# Reading a minibinder's interface, swap by swap

A lone tyrosine, the only aromatic residue in the site, sits on a strand beside a helix bearing both hydrophobic and positively charged side chains. This surface belongs to our target, a thiamine-binding protein domain-containing protein from saccharomyceta, and a 63-residue minibinder meets it with its second and third helices. All the structures and binding outcomes here come from computation, and none has been measured.

Target sequence: MDPKTIETPASCYVDFCLVPVGTGNVSVANEVAEVQKLLKASGLKYTMHSAGTTVEGNWDEVMRVIGQAHTVVHRGGVQRVQTSMRVGSRTDKKQTAEDKVKRVQDILASS

Starting binder: SEHRESALYLLENGYSPERALAIMASYYVSESMFDPGFTDASEERFLAEVREGLAEWRERERQ

The predicted pose of the binder on its target:
Amino acid sequence: MDPKTIETPASCYVDFCLVPVGTGNVSVANEVAEVQKLLKASGLKYTMHSAGTTVEGNWDEVMRVIGQAHTVVHRGGVQRVQTSMRVGSRTDKKQTAEDKVKRVQDILASS
Amino acid sequence: SEHRESALYLLENGYSPERALAIMASYYVSESMFDPGFTDASEERFLAEVREGLAEWRERERQ
């Protein structure tokens, strides 16, 4: 099996939590703000929430942008960054987060 | 019945139906995308339970 002939999935859903390490501060608001600027510029669909960030899109683009988030935080003087993430991909359905929200909200119309 | 009770709790604690279901929708997205045990049956059960909670709240409002 030659890895060069194996493409990554077309799309993925990712929930990641990026943590600057060893800053000595309880607040990472500046680092969060820089990551948000990157995500906005990327054009990817994303949602920032209290436990992290969800992002969806092309596998390679999503993974590259998460890597770029590390670089942006490092450029701010943070020497060590750790990210935990959950990554999902599937080939049987093309249902987006937006489609799922609509399914729940449509309950009001039918009941 | 976990999702039925969650929806009912939100409605009884002053959330509008629109806001309560927006919160339930965020739970739906999280579970369906990231819970490896979430199946097509789990999906249908989630939606049915939210409907049940809303219906129960509406019945209580009539009393």
């Amino acid at each position: 099996m030659d890895p060069k002939t194996i493409e990554t999935p077309a799309s993925c859903y990712v929930d990641f939590c990026l943590v600057p390490v060893g800053t000595g501060n309880v607040s990472v608001a500046n680092e969060v703000a820089e990551v948000q600027k990157l995500l906005k510029a990327s054009g990817l669909k994303y949602t920032m929430h209290s436990a992290g960030t969800t992002v969806e899109g092309n596998w390679d683009e999503v993974m590259r942008v998460i890597g770029q988030a590390h670089t942006v935080v490092h450029r701010g003087g943070v020497q060590r960054v750790q990210t935990s993430m959950r990554v999902g991909s599937r080939t049987d359905k093309k249902q987006t987060a937006e489609d799922k929200v609509k399914r729940v909200q449509d309950i009001l119309a039918s009941s | 019945s976990e999702h039925r009770e969650s929806a009912l709790y939100l409605l009884e604690n002053g959330y509008s139906p629109e806001r309560a279901l927006a919160i339930m929708a965020s739970y739906y997205v999280s579970e369906s995308m990231f819970d490896p045990g979430f199946t097509d049956a789990s999906e249908e059960r989630f939606l049915a339970e939210v409907r049940e909670g809303l219906a129960e709240w509406r019945e209580r409002e009539r009393q």

Each design makes swaps in the binder and is compared with the template, the best design so far.

## Helix 2 and the target's strands

Design 1 is Ser30→Asp, where the helix 2 serine only grazes the target's Arg86. Does this make a stronger binder, a weaker one, or no change?

Result: a stronger binder is predicted, and it becomes the template. Asp30 forms a salt bridge with Arg86, which apparently outweighs the nearby like charge of the target's Asp15. Binder Val29 loses its contact with the target's Lys100, and binder Ser32 loses its hydrogen bond there.

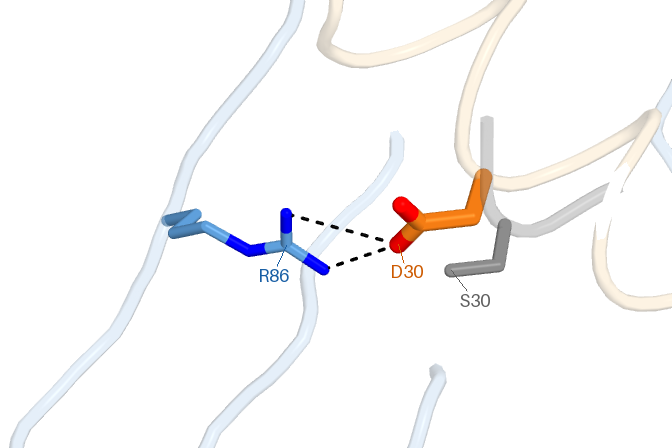
Ser30→Asp beside Arg86, with the old side chain gray, the new one orange and target residues blue. Each close-up shows one of several predicted models, with close polar atoms joined by dashes; the text goes by what most predictions agree on, which may be fewer bonds.

Design 2 is Met33→Val + Arg58→Glu. Met33 rests against the target's Tyr13, Ala97 and Lys100, while Arg58, in helix 3, hydrogen-bonds to the target's Ser111. Is binding preserved?

Result: preserved and improved in the prediction, so both swaps join the template. Val33 keeps only Tyr13, and Glu58 scarcely reaches Ser111. Binder Ser32 regains its bond to Lys100, and binder Pro17 now meets the target's Leu108. This design alone cannot tell us which swap helps.

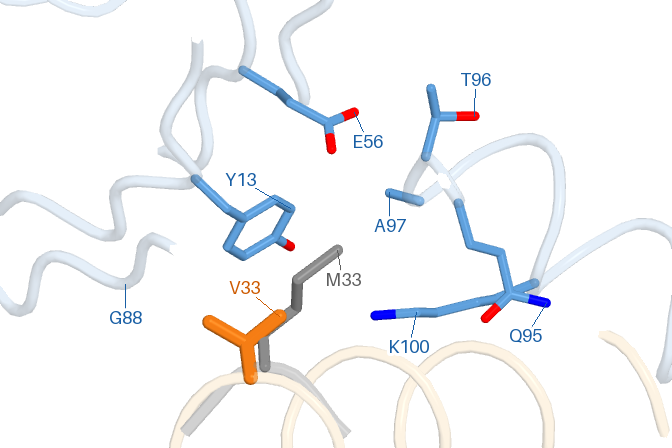
Met33→Val among the target's Tyr13, Ala97 and Lys100.

## The charged patch and the aromatic contact

Design 3 is Glu43→Asn. This helix 3 glutamate forms salt bridges with the target's Lys93 and Arg103. How does the swap alter recognition?

Result: predicted recognition worsens sharply, and the binder finds no reliable placement. Asparagine is shorter and neutral, so it probably cannot hold the two positive groups.

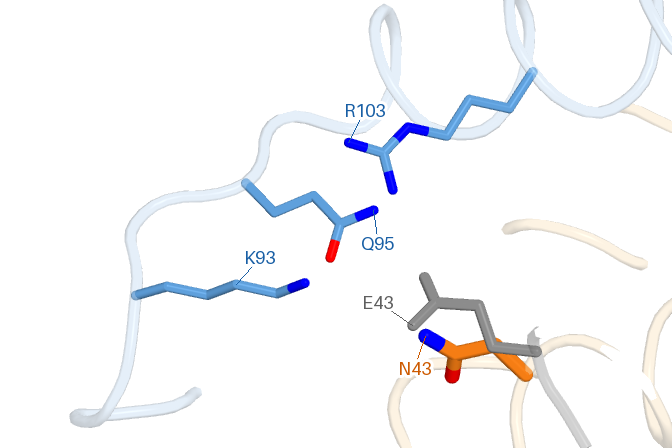
Glu43→Asn near the target's Lys93, Gln95 and Arg103.

Design 4 is Phe34→Leu. The ring, in helix 2, lies against the target's Tyr13, Asp15, Arg86 and Val87. Is there any binding penalty?

Result: yes, a large predicted penalty, with the binding geometry left uncertain. Leucine is hydrophobic too, but may lack the broad, flat face needed to cover these strands.

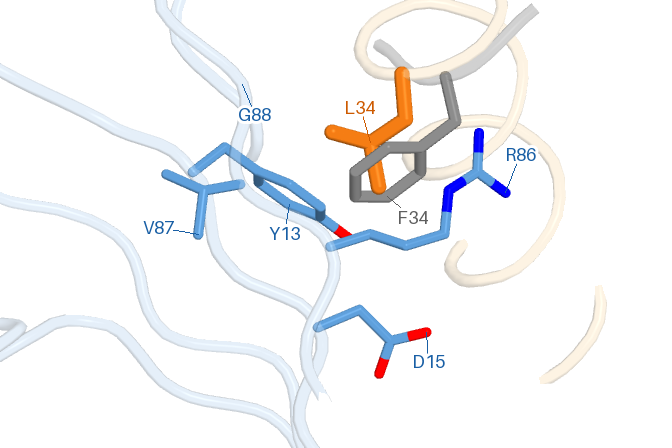
Phe34→Leu over the target's Tyr13, Asp15, Arg86 and Val87.

## Along the target's helix

Design 5 is Pro17→Phe + Ala22→Gln, both in helix 2. Pro17 touches the target's Leu108, and Ala22 brushes the target's Gln105. Is binding gained or reduced?

Result: greatly reduced, by prediction. The new residues keep the same partners, though binder Leu21 loses the target's Ile107. That small shift hardly explains the drop, and neither swap can be singled out.

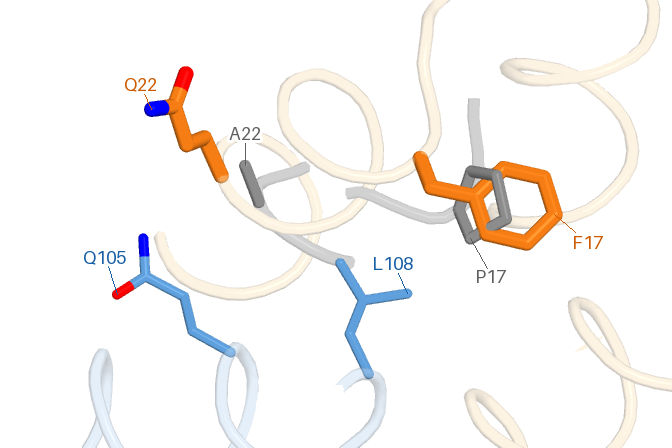
Pro17→Phe + Ala22→Gln beside the target's Gln105 and Leu108.

Design 6 is Ala25→Leu + Phe34→Val. Ala25, in helix 2, nestles against the target's Val101 and Val104, while Phe34 covers the strands around the target's Tyr13. Where does this pair belong: stronger, weaker or unchanged?

Result: a much weaker binder is expected, and no dependable complex emerges. Leucine may crowd the valines, but losing the ring is enough for a large drop in design 4, so the effect of Leu25 remains unknown.

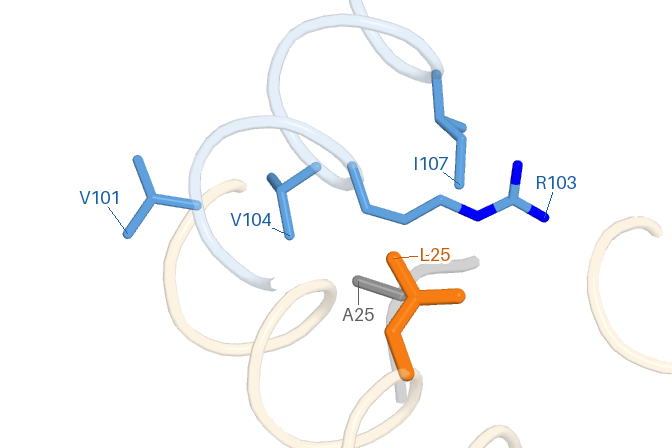
Ala25→Leu facing the target's Val101, Arg103, Val104 and Ile107.

Design 7 is Tyr28→Leu. This helix 2 tyrosine leans on the target's Lys100 and Val104. Does binding survive the swap intact?

Result: no, predicted binding is reduced. Leucine keeps both partners, but binder Ser32 loses its hydrogen bond to Lys100, and binder Glu43 trades the target's Lys93 for Lys100. The smaller side chain may support this polar network less well.

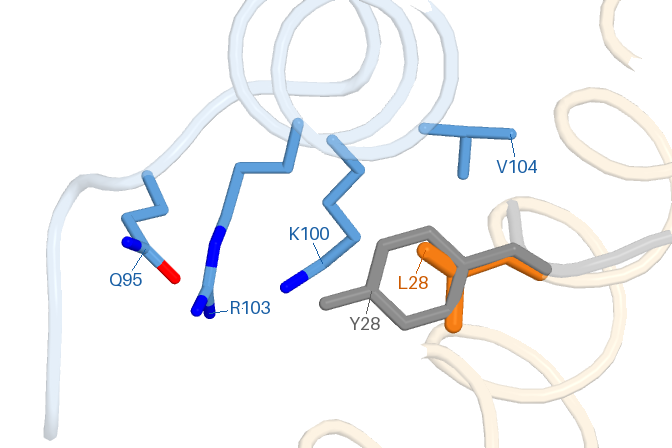
Tyr28→Leu among the target's Gln95, Lys100, Arg103 and Val104.

## Around the target's Tyr13 and Lys100

Design 8 is Phe34→Met, replacing the ring that contacts the target's Tyr13, Asp15, Arg86 and Val87. What happens to recognition?

Result: modelled recognition is far worse, with no trustworthy arrangement of the two proteins. Neither flexible methionine nor branched leucine stands in for phenylalanine, suggesting that aromatic shape matters beyond hydrophobicity.

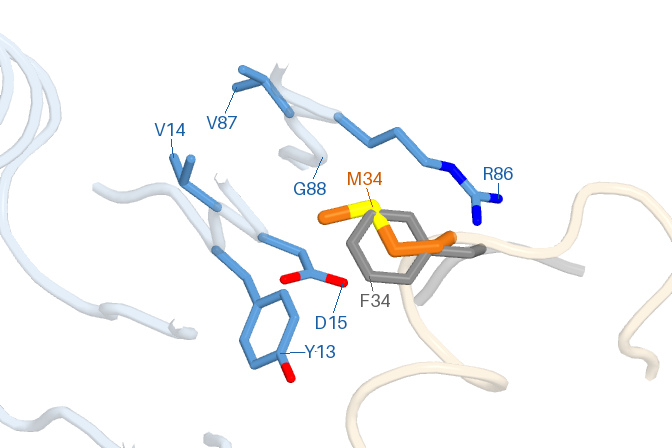
Phe34→Met over the target's Tyr13, Asp15, Arg86 and Val87.

Design 9 is Val33→Met, which restores the starting residue while keeping Glu58. Val33 contacts only the target's Tyr13. Does the swap carry a penalty?

Result: yes, a heavy one is predicted. Methionine again reaches the target's Ala97 and Lys100, but the hydrogen bond from binder Ser32 to Lys100 disappears. This isolates valine's value in the template: a compact side chain may seat the helix better, even while touching less.

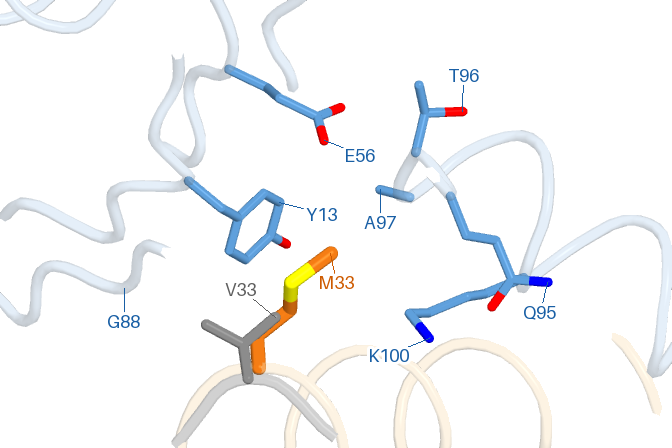
Val33→Met among the target's Tyr13, Ala97 and Lys100.

Design 10 is Tyr28→Asp, at the ring lying along the target's Lys100 and Val104. Do we gain binding or lose it?

Result: a large loss is predicted, and the binder's position becomes unclear. Aspartate might seem suited to a lysine neighbour, but offers little surface to its carbon chain or to the valine. Leucine's milder loss fits a need for nonpolar bulk.

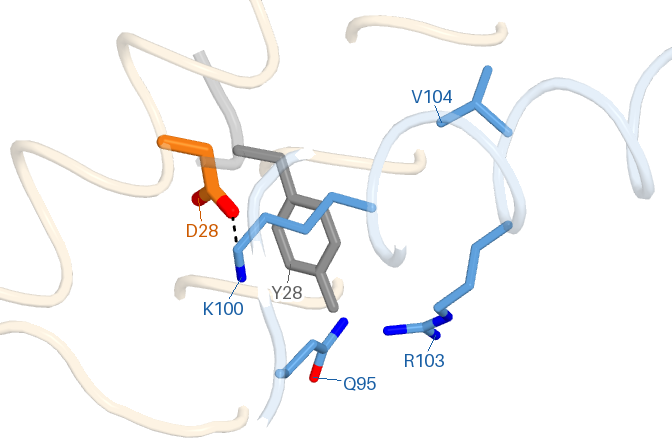
Tyr28→Asp near the target's Lys100, Arg103 and Val104.

## The polar flank of the target's helix

Design 11 is Glu44→Leu. This helix 3 glutamate pairs with the target's Arg103. Would you class the variant as stronger, weaker or unchanged?

Result: essentially no predicted change, and the template stays. Leucine makes no lasting contact with the target. The lost salt bridge seems dispensable, perhaps because binder Glu43 also serves Arg103.

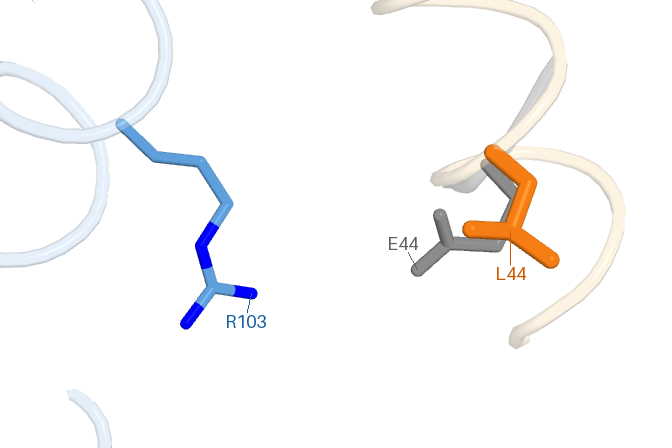
Glu44→Leu beside the target's Arg103.

Design 12 is Ser32→Tyr + Glu43→Gln. Ser32, in helix 2, touches and hydrogen-bonds to the target's Lys100, while Glu43 bridges the target's Lys93 and Arg103. Is binding maintained?

Result: no, computed binding falls steeply, leaving no convincing complex. Glutamine keeps the length but drops the charge, a loss shared with design 3. Tyrosine could also crowd Lys100, and the two effects cannot be separated.

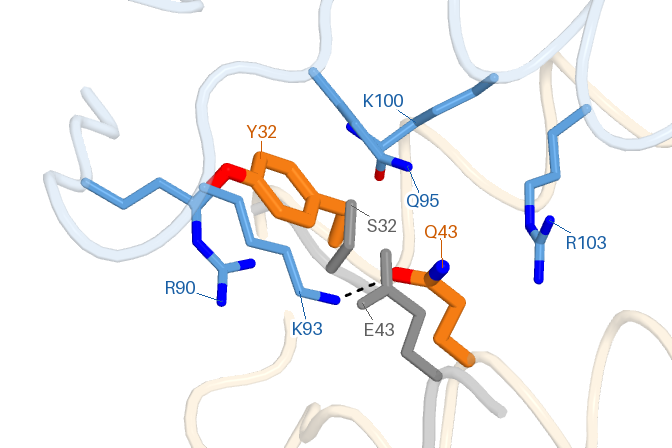
Ser32→Tyr + Glu43→Gln near the target's Lys93, Lys100 and Arg103.

## The two ends of the interface

Design 13 is Leu21→Gly. This helix 2 leucine fits against the target's Val104, Ile107 and Leu108. How does recognition respond?

Result: it is predicted to worsen. Glycine only skims the patch. Binder Leu47 shifts from the target's Arg103 and Val104 to Ile107, and binder Val50 picks up Leu108. This repacking apparently cannot replace the leucine, and glycine may also loosen the helix.

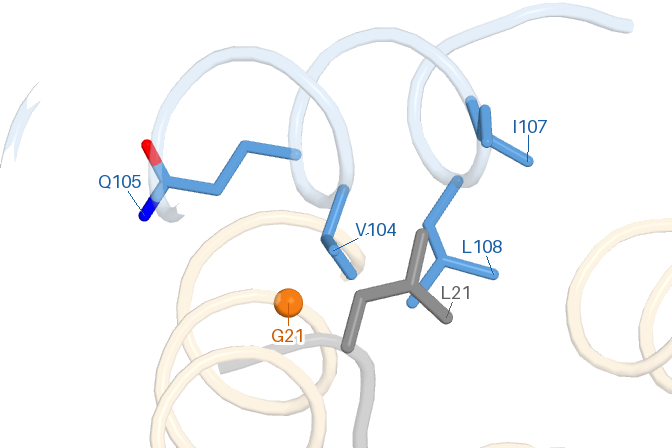
Leu21→Gly facing the target's Val104, Gln105, Ile107 and Leu108.

Design 14 is Asp30→His. The aspartate pairs with the target's Arg86, close to the target's Asp15. Is there a cost to binding?

Result: yes, a large predicted cost, with no well-defined binding mode. Histidine would ease repulsion from Asp15, but the negative charge facing Arg86 appears to matter more.

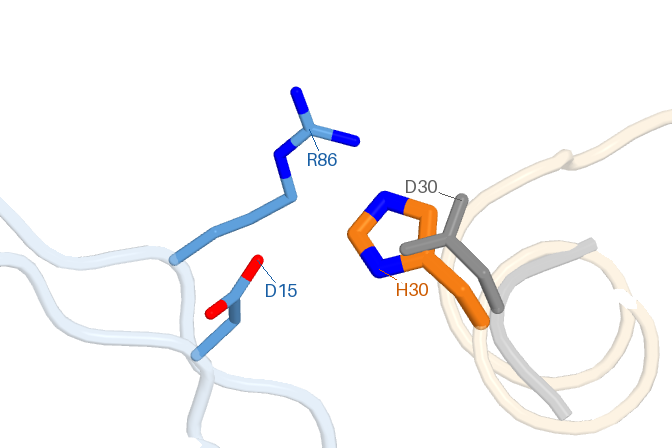
Asp30→His near the target's Asp15 and Arg86.

Design 15 is Glu58→Thr, where the glutamate makes only glancing contact with the target's Ser111. Does binding rise or fall?

Result: neither; predicted binding is about the same, and the template keeps Glu58. Threonine has no persistent target partner, suggesting that glutamate contributes little directly at this edge.

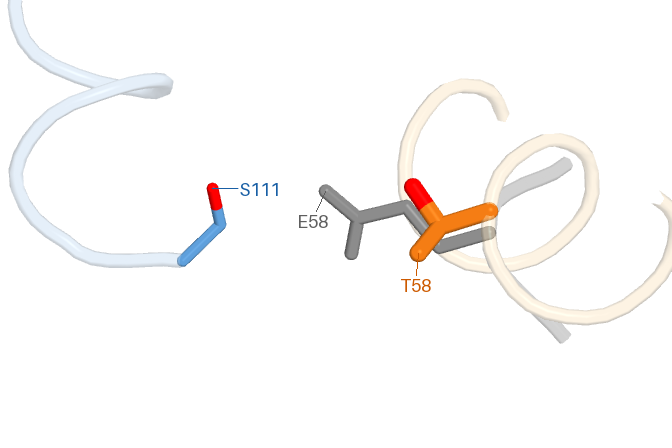
Glu58→Thr beside the target's Ser111.

Design 16 is Asp30→Ser, returning the starting serine in place of the salt bridge partner of the target's Arg86. Is the binder stronger, weaker or the same?

Result: much weaker in the prediction, and it cannot be placed with confidence. As with histidine, losing the charge is the likely cause. The starting binder does dock with serine here, so the template may depend more on this bridge now that it carries Val33 and Glu58.

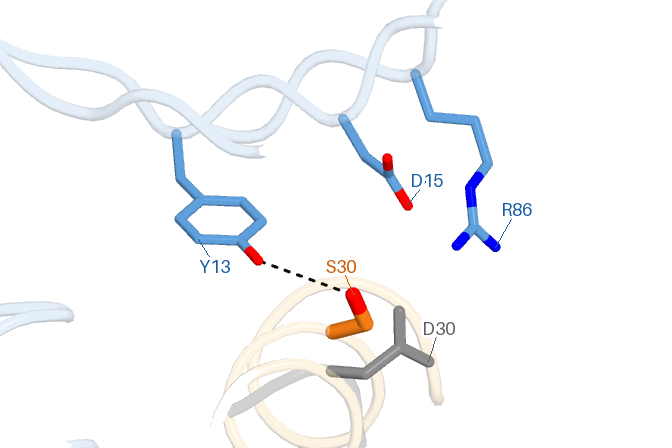
Asp30→Ser near the target's Tyr13, Asp15 and Arg86.

## What the target wants from a binder

The best overall is design 2, carrying Ser30→Asp + Met33→Val + Arg58→Glu. Its interface is modelled with confidence, and its predicted binding is far better than the starting binder's.

Final binder: SEHRESALYLLENGYSPERALAIMASYYVDESVFDPGFTDASEERFLAEVREGLAEWEERERQ

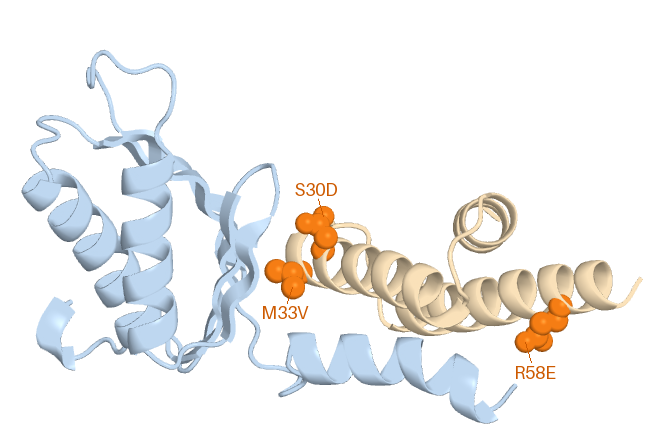
The final complex, with the target pale blue, the binder pale orange and side chains that differ from the start as orange spheres.

Against the target's strands, the predictions favor an aromatic ring at binder position 34, a compact valine at 33 beside the target's Tyr13, and a negative charge at 30 for the target's Arg86. Along the target's helix, they favor tyrosine at binder position 28 and leucine at 21, covering the hydrophobic stretch around the target's Val104. They also favor glutamate at 43, between the target's Lys93 and Arg103.

Binder positions 44 and 58 tolerate the swaps tried. Positions 17, 22, 25 and 32 change only in paired swaps, so their individual needs remain open. The predictions argue against removing the charge at 30 or 43, replacing the ring at 34 with an aliphatic side chain, lengthening 33 to methionine, or shrinking 21 or 28.